Client: The site on my target, a lysidine-tRNA(Ile) synthetase C-terminal domain-containing protein from Prevotellaceae, mixes hydrophobic side chains with charges of both signs. How can a nanobody cover the greasy parts while accommodating the charges?

The target sequence is: MHIPETGTYVLSDNLKLKVETEECGDRYEPSRAADCACLDASDIKFPLTLRHIQPGDRFVPFGMTGTKLVSDYLTDRKKNIFEKRAQLVLTDAQQRILWLVGERTDNRFRITPHTQRALRLTLQ

The starting nanobody is: DVQLQESGGGSVQAGGSLTLSCTASGLTSGIKGFGWYRQAPGKERELIATIVLLDLITYKDSVQGRFIITRDNTGDNTKSTVTLQMNRLKPEDTAVYYCNTENFFSGGNTWGQGTRVTVSS

A model of the two together, with the target as the first chain:
Amino acid sequence: MHIPETGTYVLSDNLKLKVETEECGDRYEPSRAADCACLDASDIKFPLTLRHIQPGDRFVPFGMTGTKLVSDYLTDRKKNIFEKRAQLVLTDAQQRILWLVGERTDNRFRITPHTQRALRLTLQ
Amino acid sequence: DVQLQESGGGSVQAGGSLTLSCTASGLTSGIKGFGWYRQAPGKERELIATIVLLDLITYKDSVQGRFIITRDNTGDNTKSTVTLQMNRLKPEDTAVYYCNTENFFSGGNTWGQGTRVTVSS
């Protein structure tokens, strides 16, 4: 699924993905809810891509410093084969994984005190 | 709470057909997909068919071409029906069949009681 710009994208009859940008003030507090991801937008370029996981997918889980296979990350969290088949990822124009949708953001795009613009991703 | 109820099981002769239904109620937004599992006596439960977001359908090799999973795309957002059309049934398809669902917002692999399918030679 292509996400060429900000907007609301219909995933199913009862699920949408809202893609927004917002300016970060001094007191910006990103949501930690599983249905929301807030990422530093400074190095993220559209189009984004929403897809299922693929063999060899890697990301840096939020709060960690090393690259990890998505499959290993999900196995460590006790995900079965059905849960893995159902797992979506959001990638940027460079094919970097930004978010294991509903699971974990990539630490490379974490909000910091220096972040000026945020990408907000909301499942609704 | 999400509740799953399987139905449509029974006894058939080899070569016959059955249609199983899974009625899911109490759904909130955030359903990732549905899966059908089966468990034969003395064996582990195995995933045989899935239907997930972005139109991905998968089958285990042993049922590919014989079984068809479909999902109701209309009606109440709090309810959904998923079916498994089983054709050219074989004695080795004898098992208890279960449906399951994945959701972004609520955890838990809640299992129903299943529906028994017996295929006689």
């Amino acid at each position: 699924m292509h996400i060429p710009e900000t907007g609301t994208y219909v995933l199913s009859d009862n699920l949408k993905l809202k893609v927004e940008t917002e300016e970060c003030g001094d007191r910006y507090e990103p949501s930690r809810a599983a249905d929301c991801a807030c990422l530093d937008a400074s190095d993220i370029k559209f189009p984004l891509t929403l897809r299922h996981i693929q063999p060899g997918d890697r990301f840096v889980p939020f709060g960690m410093t090393g690259t990890k296979l998505v499959s290993d990350y999900l196995t460590d969290r006790k995900k079965n084969i059905f849960e893995k088949r159902a797992q979506l990822v959001l990638t940027d124009a460079q094919q970097r994984i930004l978010w294991l949708v509903g699971e974990r953001t990539d630490n490379r795009f974490r909000i910091t005190p220096h972040t000026q613009r945020a990408l907000r991703l909301t499942l609704q | 709470d999400v509740q799953l109820q399987e139905s449509g099981g029974g006894s058939v002769q080899a070569g016959g057909s059955l249609t199983l239904s899974c009625t899911a109620s109490g759904l909130t937004s955030g359903i990732k997909g549905f899966g059908w599992y089966r468990q034969a006596p003395g064996k582990e439960r195995e995933l045989i068919a899935t239907i997930v977001l972005l139109d991905l359908i998968t089958y285990k090799d042993s049922v590919q071409g014989r079984f068809i999973i479909t999902r109701d795309n209309t009606g109440d957002n709090t309810k959904s029906t998923v079916t498994l059309q089983m054709n050219r049934l074989k004695p080795e398809d004898t098992a208890v069949y279960y449906c399951n669902t994945e959701n972004f917002f609520s955890g838990g692999n809640t299992w129903g009681q299943g529906t028994r399918v017996t295929v006689s030679s």

Consultant: All structures and binding outcomes here are computational predictions, not measurements. Numbering runs sequentially along each chain, with no antibody scheme. The nanobody's CDR2 meets strand residues such as target Leu11, His52 and Leu88, and a helical stretch bearing Phe82, Arg85 and Ala86. CDR3 reaches target Leu15 and Leu123. Each trial alters the working design, meaning the best so far.

Client: What does p.Phe104Val do in the nanobody's CDR3?

Consultant: It is expected to reduce affinity greatly. Phe104 rests against target Leu15, Val101 and Leu123, and with valine no reliable pose emerges. Valine is hydrophobic too, but probably too short to span that patch.

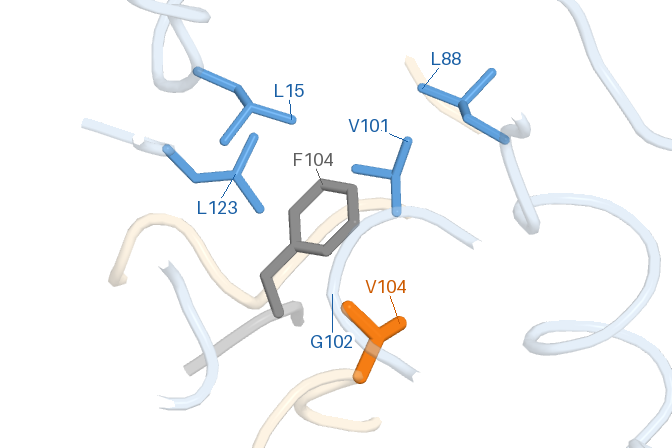
Position 104 in p.Phe104Val near target Leu15, Val101 and Leu123, with the old side chain gray, the new one orange and target residues blue. These views use one predicted model apiece and draw its polar contacts as dashes; the description keeps to bonds found in a majority of the models.

Client: And p.Leu53Lys, in CDR2?

Consultant: The predicted effect is strongly negative. Leu53 nestles against target Leu11 and Leu88 and makes a backbone hydrogen bond to target His52. The lysine variant cannot be placed with confidence, plausibly because burying a charge between leucines is costly.

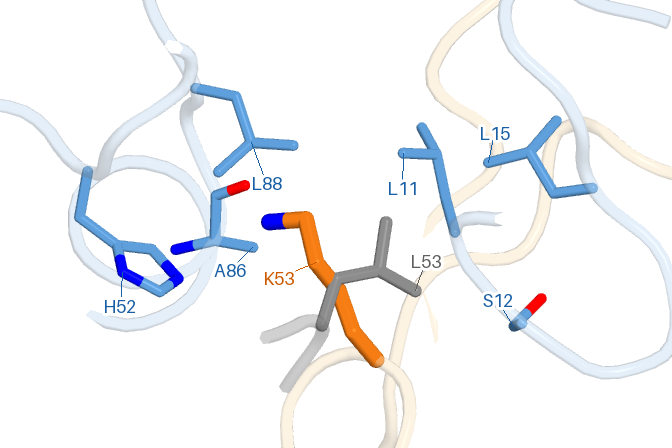
The p.Leu53Lys variant laid onto the earlier pose, near target Leu11, His52 and Leu88.

Client: What about p.Val52Phe next door?

Consultant: Predicted binding is about unchanged, so valine stays. Val52 touches target His52 and Ala86, whereas the ring meets Phe82, Arg85 and Ala86. Meanwhile, binder Leu53 loses its hydrogen bond and its contact with target Leu88, and binder Thr58 stops packing against Arg85. Gains and losses seem to cancel.

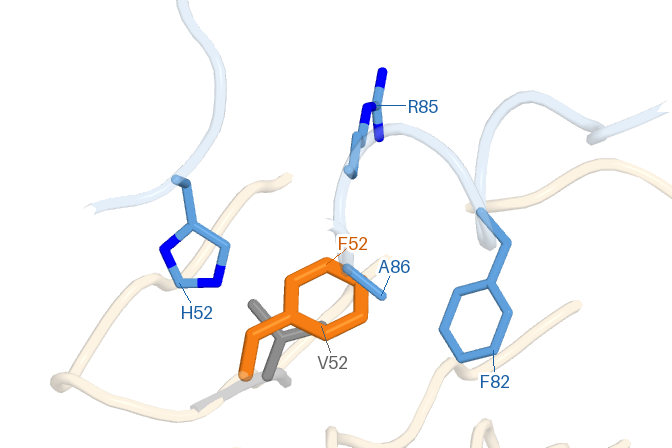
The p.Val52Phe substitution beside target His52, Phe82, Arg85 and Ala86.

Client: How does p.Asn109Asp in CDR3 fare?

Consultant: It is a much poorer predicted binder. Asn109 only grazes target Asn80, yet aspartate leaves no dependable pose. So light a contact hardly explains this, though repulsion from nearby target Glu83 is possible.

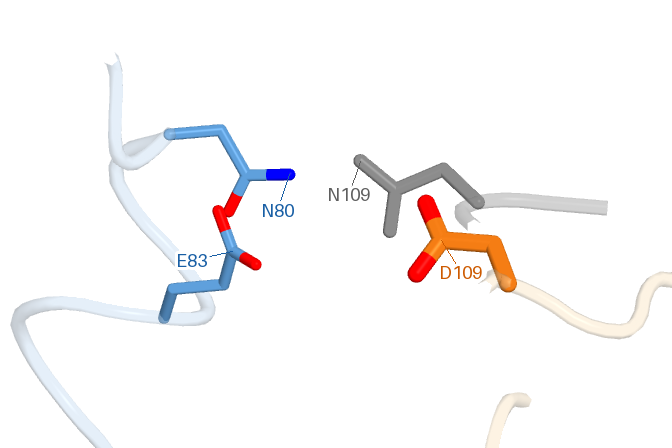
The p.Asn109Asp substitution with target Asn80 and Glu83.

Client: What happens with p.Gly33Asp in CDR1?

Consultant: Affinity is expected to fall sharply. Gly33 just brushes target Phe82, and the variant's binding mode is uncertain. There may be no room for a side chain, or the loop may need glycine's backbone freedom.

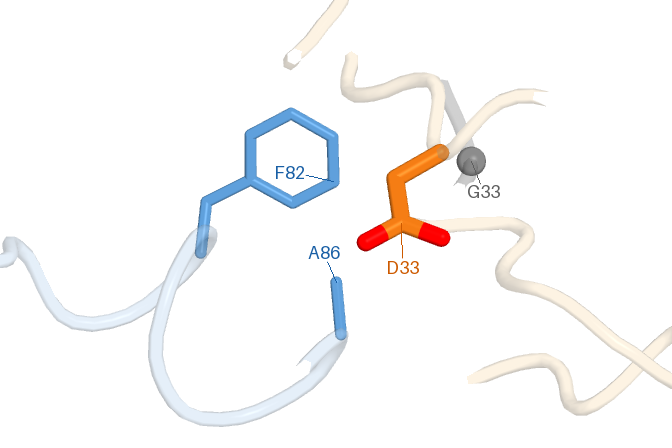
The p.Gly33Asp variant superimposed on the earlier pose, with target Phe82 and Ala86.

Client: And p.Glu102Trp, in CDR3?

Consultant: The predicted effect is large and negative. Glu102 lies against target Phe82 and Glu83, close to the latter's like charge. Tryptophan removes that apparent repulsion but gives no credible pose. Its rigid double ring may be too bulky here.

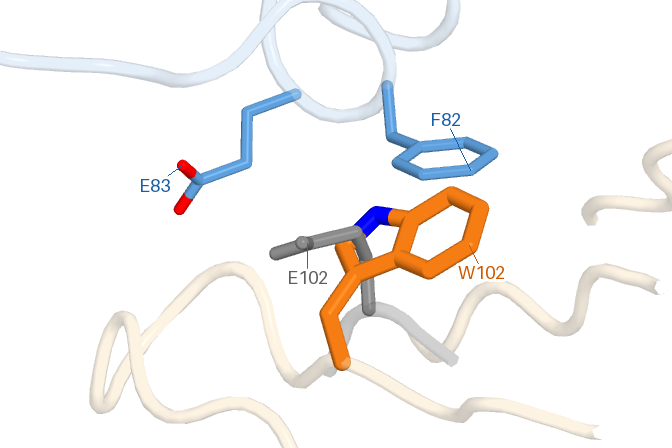
The p.Glu102Trp substitution next to target Phe82 and Glu83.

Client: What comes of p.Gly35Arg in CDR1?

Consultant: It is expected to reduce affinity severely. Gly35 has only marginal contact with target Phe82, and the arginine variant finds no convincing placement. A long, charged side chain probably crowds the space that the target's ring occupies.

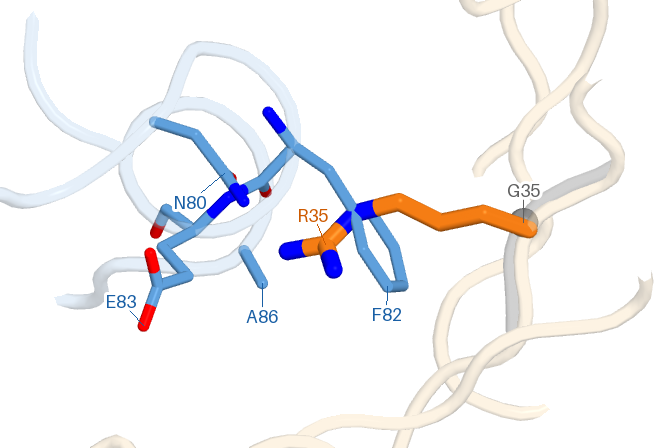
The p.Gly35Arg variant overlaid on the earlier pose, with target Asn80, Phe82, Glu83 and Ala86.

Client: How about p.Thr50Val in CDR2?

Consultant: The predicted effect is neutral, and threonine is kept. Both side chains sit against target Phe82. They have nearly the same shape, suggesting that the hydroxyl matters little in this version of the nanobody.

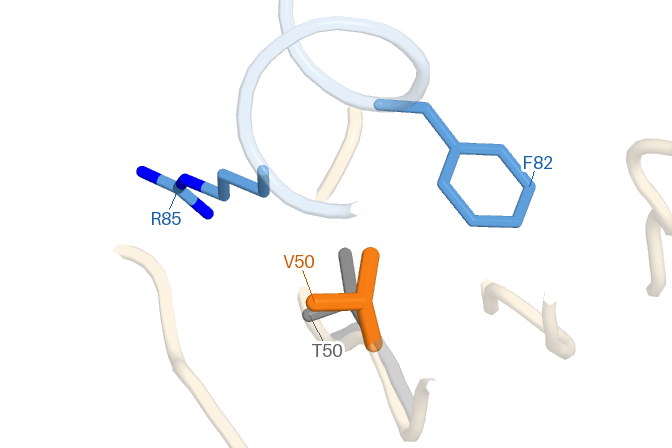
The p.Thr50Val substitution near target Phe82 and Arg85.

Client: What does p.Gly30Asp do in CDR1?

Consultant: It makes a far poorer predicted binder. Gly30 skims target Asn14 and Leu15, and with aspartate the complex is poorly defined. A charge beside leucine or a strained loop could be responsible, but the contacts cannot say.

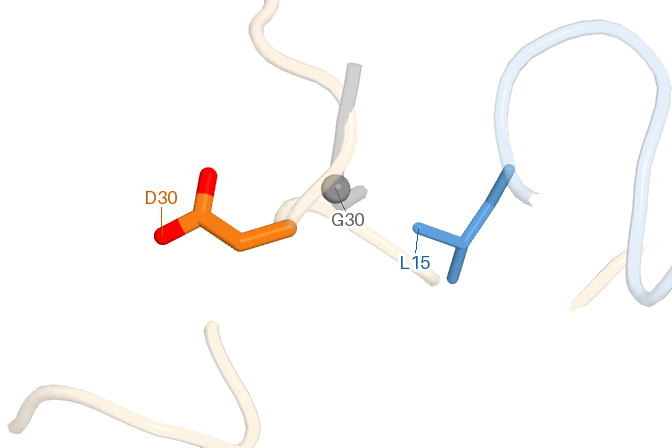
The p.Gly30Asp variant set on the earlier pose, beside target Leu15.

Client: And p.Thr58Glu, in CDR2?

Consultant: It is expected to enhance affinity, and it enters the working design. Thr58 packs against target Arg85 and hydrogen-bonds to it. Glutamate keeps the packing and forms a salt bridge, pairing its negative charge with arginine's positive one. Binder Thr50 also gains a hydrogen bond and packing with Arg85, and binder Leu54 reaches target His52. The benefit probably comes from this more complete engagement of the arginine.

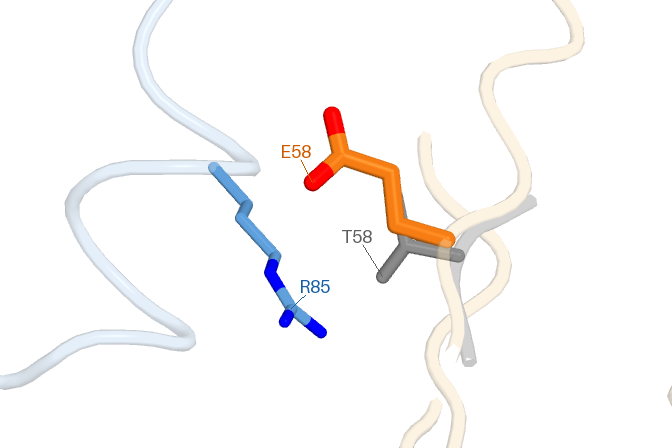
The p.Thr58Glu substitution with target Arg85.

Client: With Glu58 in place, what does p.Leu56Pro do in CDR2?

Consultant: The predicted effect is heavily negative. Proline touches target His52, as leucine does, but contacts shift elsewhere. Binder Asn100 gains target Phe82, while binder Tyr37 loses it, binder Lys32 leaves target Ala86, and Thr50's hydrogen bond to Arg85 disappears. Proline restricts the backbone and lacks an amide hydrogen, so it may distort the loop.

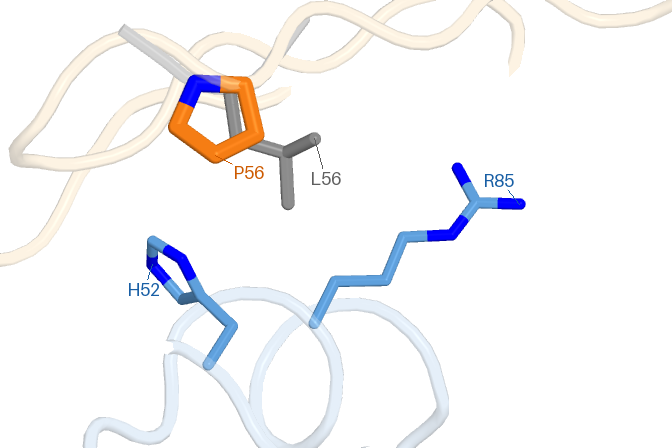
The p.Leu56Pro substitution near target His52 and Arg85.

Client: And p.Leu56Arg at the same position?

Consultant: It is a better predicted binder, so the working design now carries Arg56 and Glu58. Arginine keeps leucine's contact with target His52, as its long hydrocarbon stem allows, while binder Leu47 loses touch with target Ile81. No new salt bridge or hydrogen bond appears, so the contacts leave the gain unexplained.

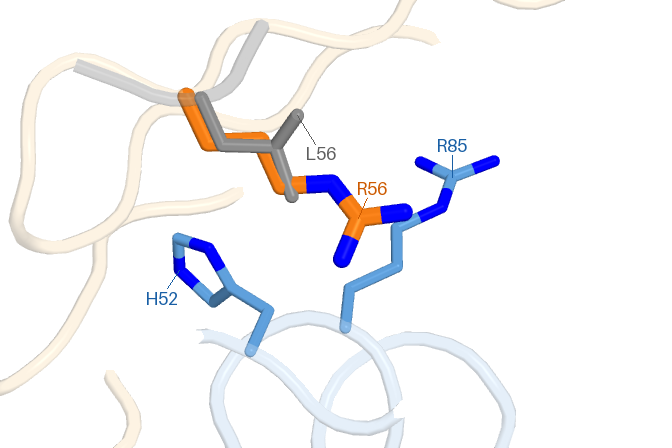
The p.Leu56Arg substitution near target His52 and Arg85.

Client: What about p.Gly33Phe in CDR1?

Consultant: It is expected to reduce affinity substantially. Glycine's faint touch on target Phe82 gives way to a ring with no consistent target contact. Binder Gly30 and Ile31 pick up target Asn14, but binder Lys32 loses Ala86, and Thr50 loses both Phe82 and its bond to Arg85. Since aspartate also fares badly, the trouble seems to be having a sizeable side chain here at all.

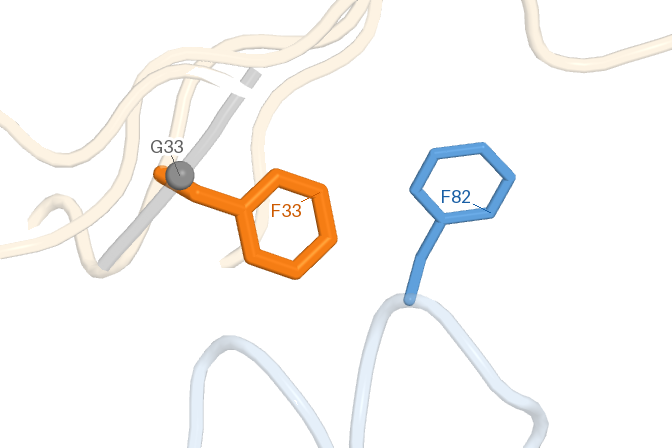
The p.Gly33Phe substitution with target Phe82.

Client: How does p.Ile31Tyr in the same loop turn out?

Consultant: The result is a much poorer predicted binder. Isoleucine lightly touches target Leu15, and tyrosine is just as loosely associated with Ser12. Other contacts are gained, including a backbone hydrogen bond between binder Gly30 and target Asn14, so the interface does not account for the decline. Isoleucine may help shape the loop.

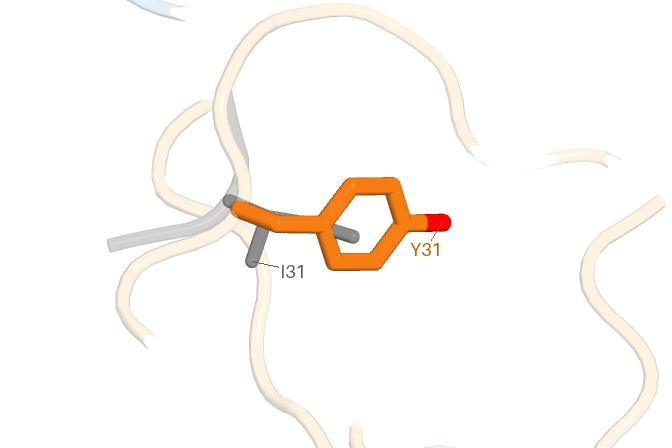
The p.Ile31Tyr substitution, with no target residue near enough to be drawn.

Client: What does p.Val52Tyr do in CDR2?

Consultant: Its predicted effect is strongly negative. Tyrosine keeps target Arg85 and Ala86 but trades His52 for Phe82. Binder Arg56 gains a hydrogen bond to Arg85's backbone, yet comes close to its like charge. Binder Thr50 loses Arg85, and Leu53 loses target Leu11. The ring probably upsets the arrangement around Arg85. Phenylalanine is neutral, but in a design without Arg56 and Glu58, so the hydroxyl alone cannot be blamed.

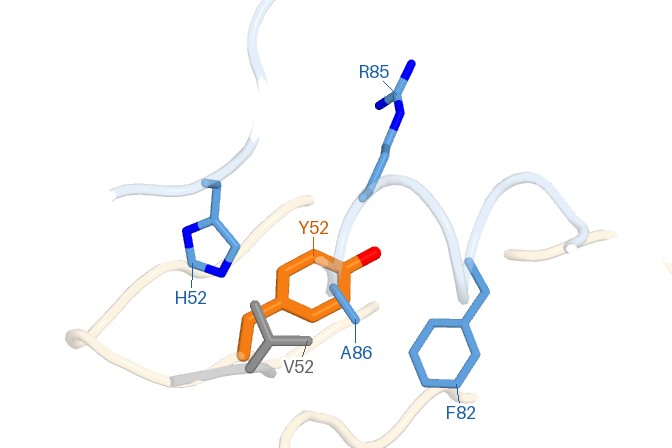
The p.Val52Tyr substitution beside target His52, Phe82, Arg85 and Ala86.

Client: And p.Leu54Arg, also in CDR2?

Consultant: Affinity is expected to drop steeply. Leu54 fits against target Met1, Leu50 and Leu88, and arginine yields no trustworthy pose. This hydrophobic cluster seems a poor home for a long, charged side chain.

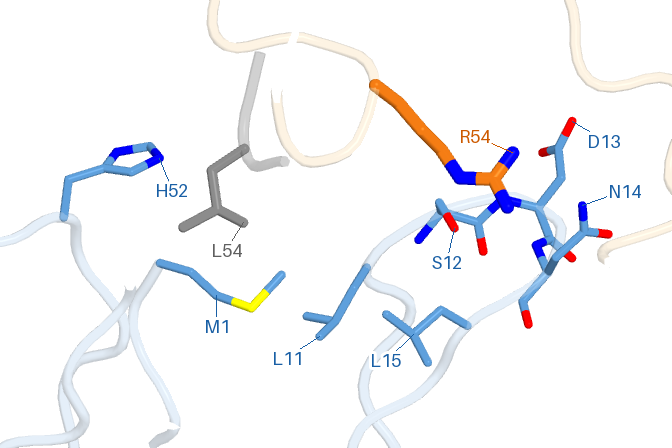
The p.Leu54Arg variant laid onto the earlier pose, with target Met1, Leu11, Leu15 and His52.

Client: What about p.Leu54Tyr?

Consultant: It is a far poorer predicted binder. Leucine's fit against the same three target residues again gives way to an unresolved pose. Tyrosine is uncharged but larger and polar at its tip, so the two results suggest a need for compact, nonpolar packing.

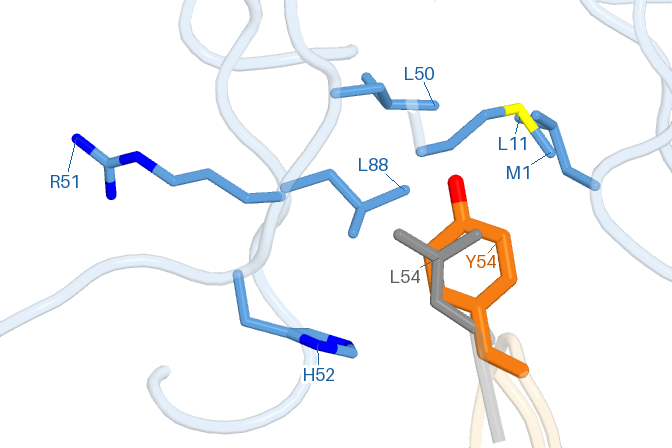
The p.Leu54Tyr substitution among target Met1, Leu11, Leu50, His52 and Leu88.

Client: Which design comes out best overall?

Consultant: The one carrying p.Leu56Arg and p.Thr58Glu. It is a much better predicted binder than the start, with a confidently modelled interface. Its Glu58 still lies against target Arg85, although the salt bridge is not evident in this final model.

Its sequence is: DVQLQESGGGSVQAGGSLTLSCTASGLTSGIKGFGWYRQAPGKERELIATIVLLDRIEYKDSVQGRFIITRDNTGDNTKSTVTLQMNRLKPEDTAVYYCNTENFFSGGNTWGQGTRVTVSS

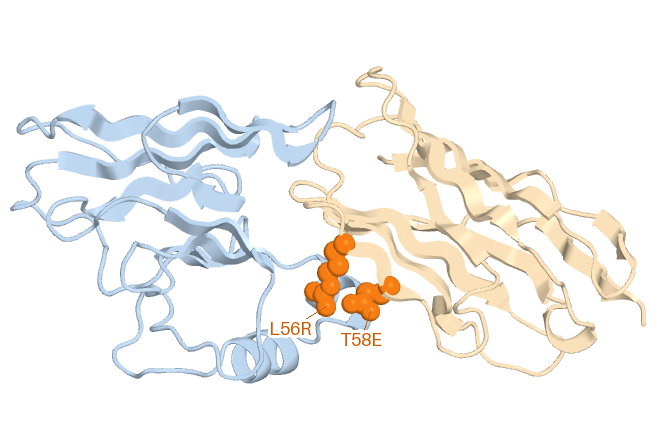
The final complex, with the target pale blue, the binder pale orange and the side chains that differ from the start as orange spheres.

Client: So what does this target want from a binder?

Consultant: The predictions favor leucines at binder positions 53 and 54 against the target's hydrophobic strands, and phenylalanine at 104 over target Leu15, Val101 and Leu123. Around target Arg85, they favor glutamate at binder position 58, accompanied by threonine at 50 and a compact valine at 52. Beside target His52, arginine is preferred at binder position 56, for reasons that remain unclear.

They also favor keeping the binder's glycines at 30, 33 and 35, along with Ile31, Glu102 and Asn109, even though those contacts look slight or imperfect. They argue against charge or a bulky polar ring in the leucine patch, a shortened side chain at 104, proline at 56, and added bulk that crowds target Phe82 or disturbs the partners of Arg85.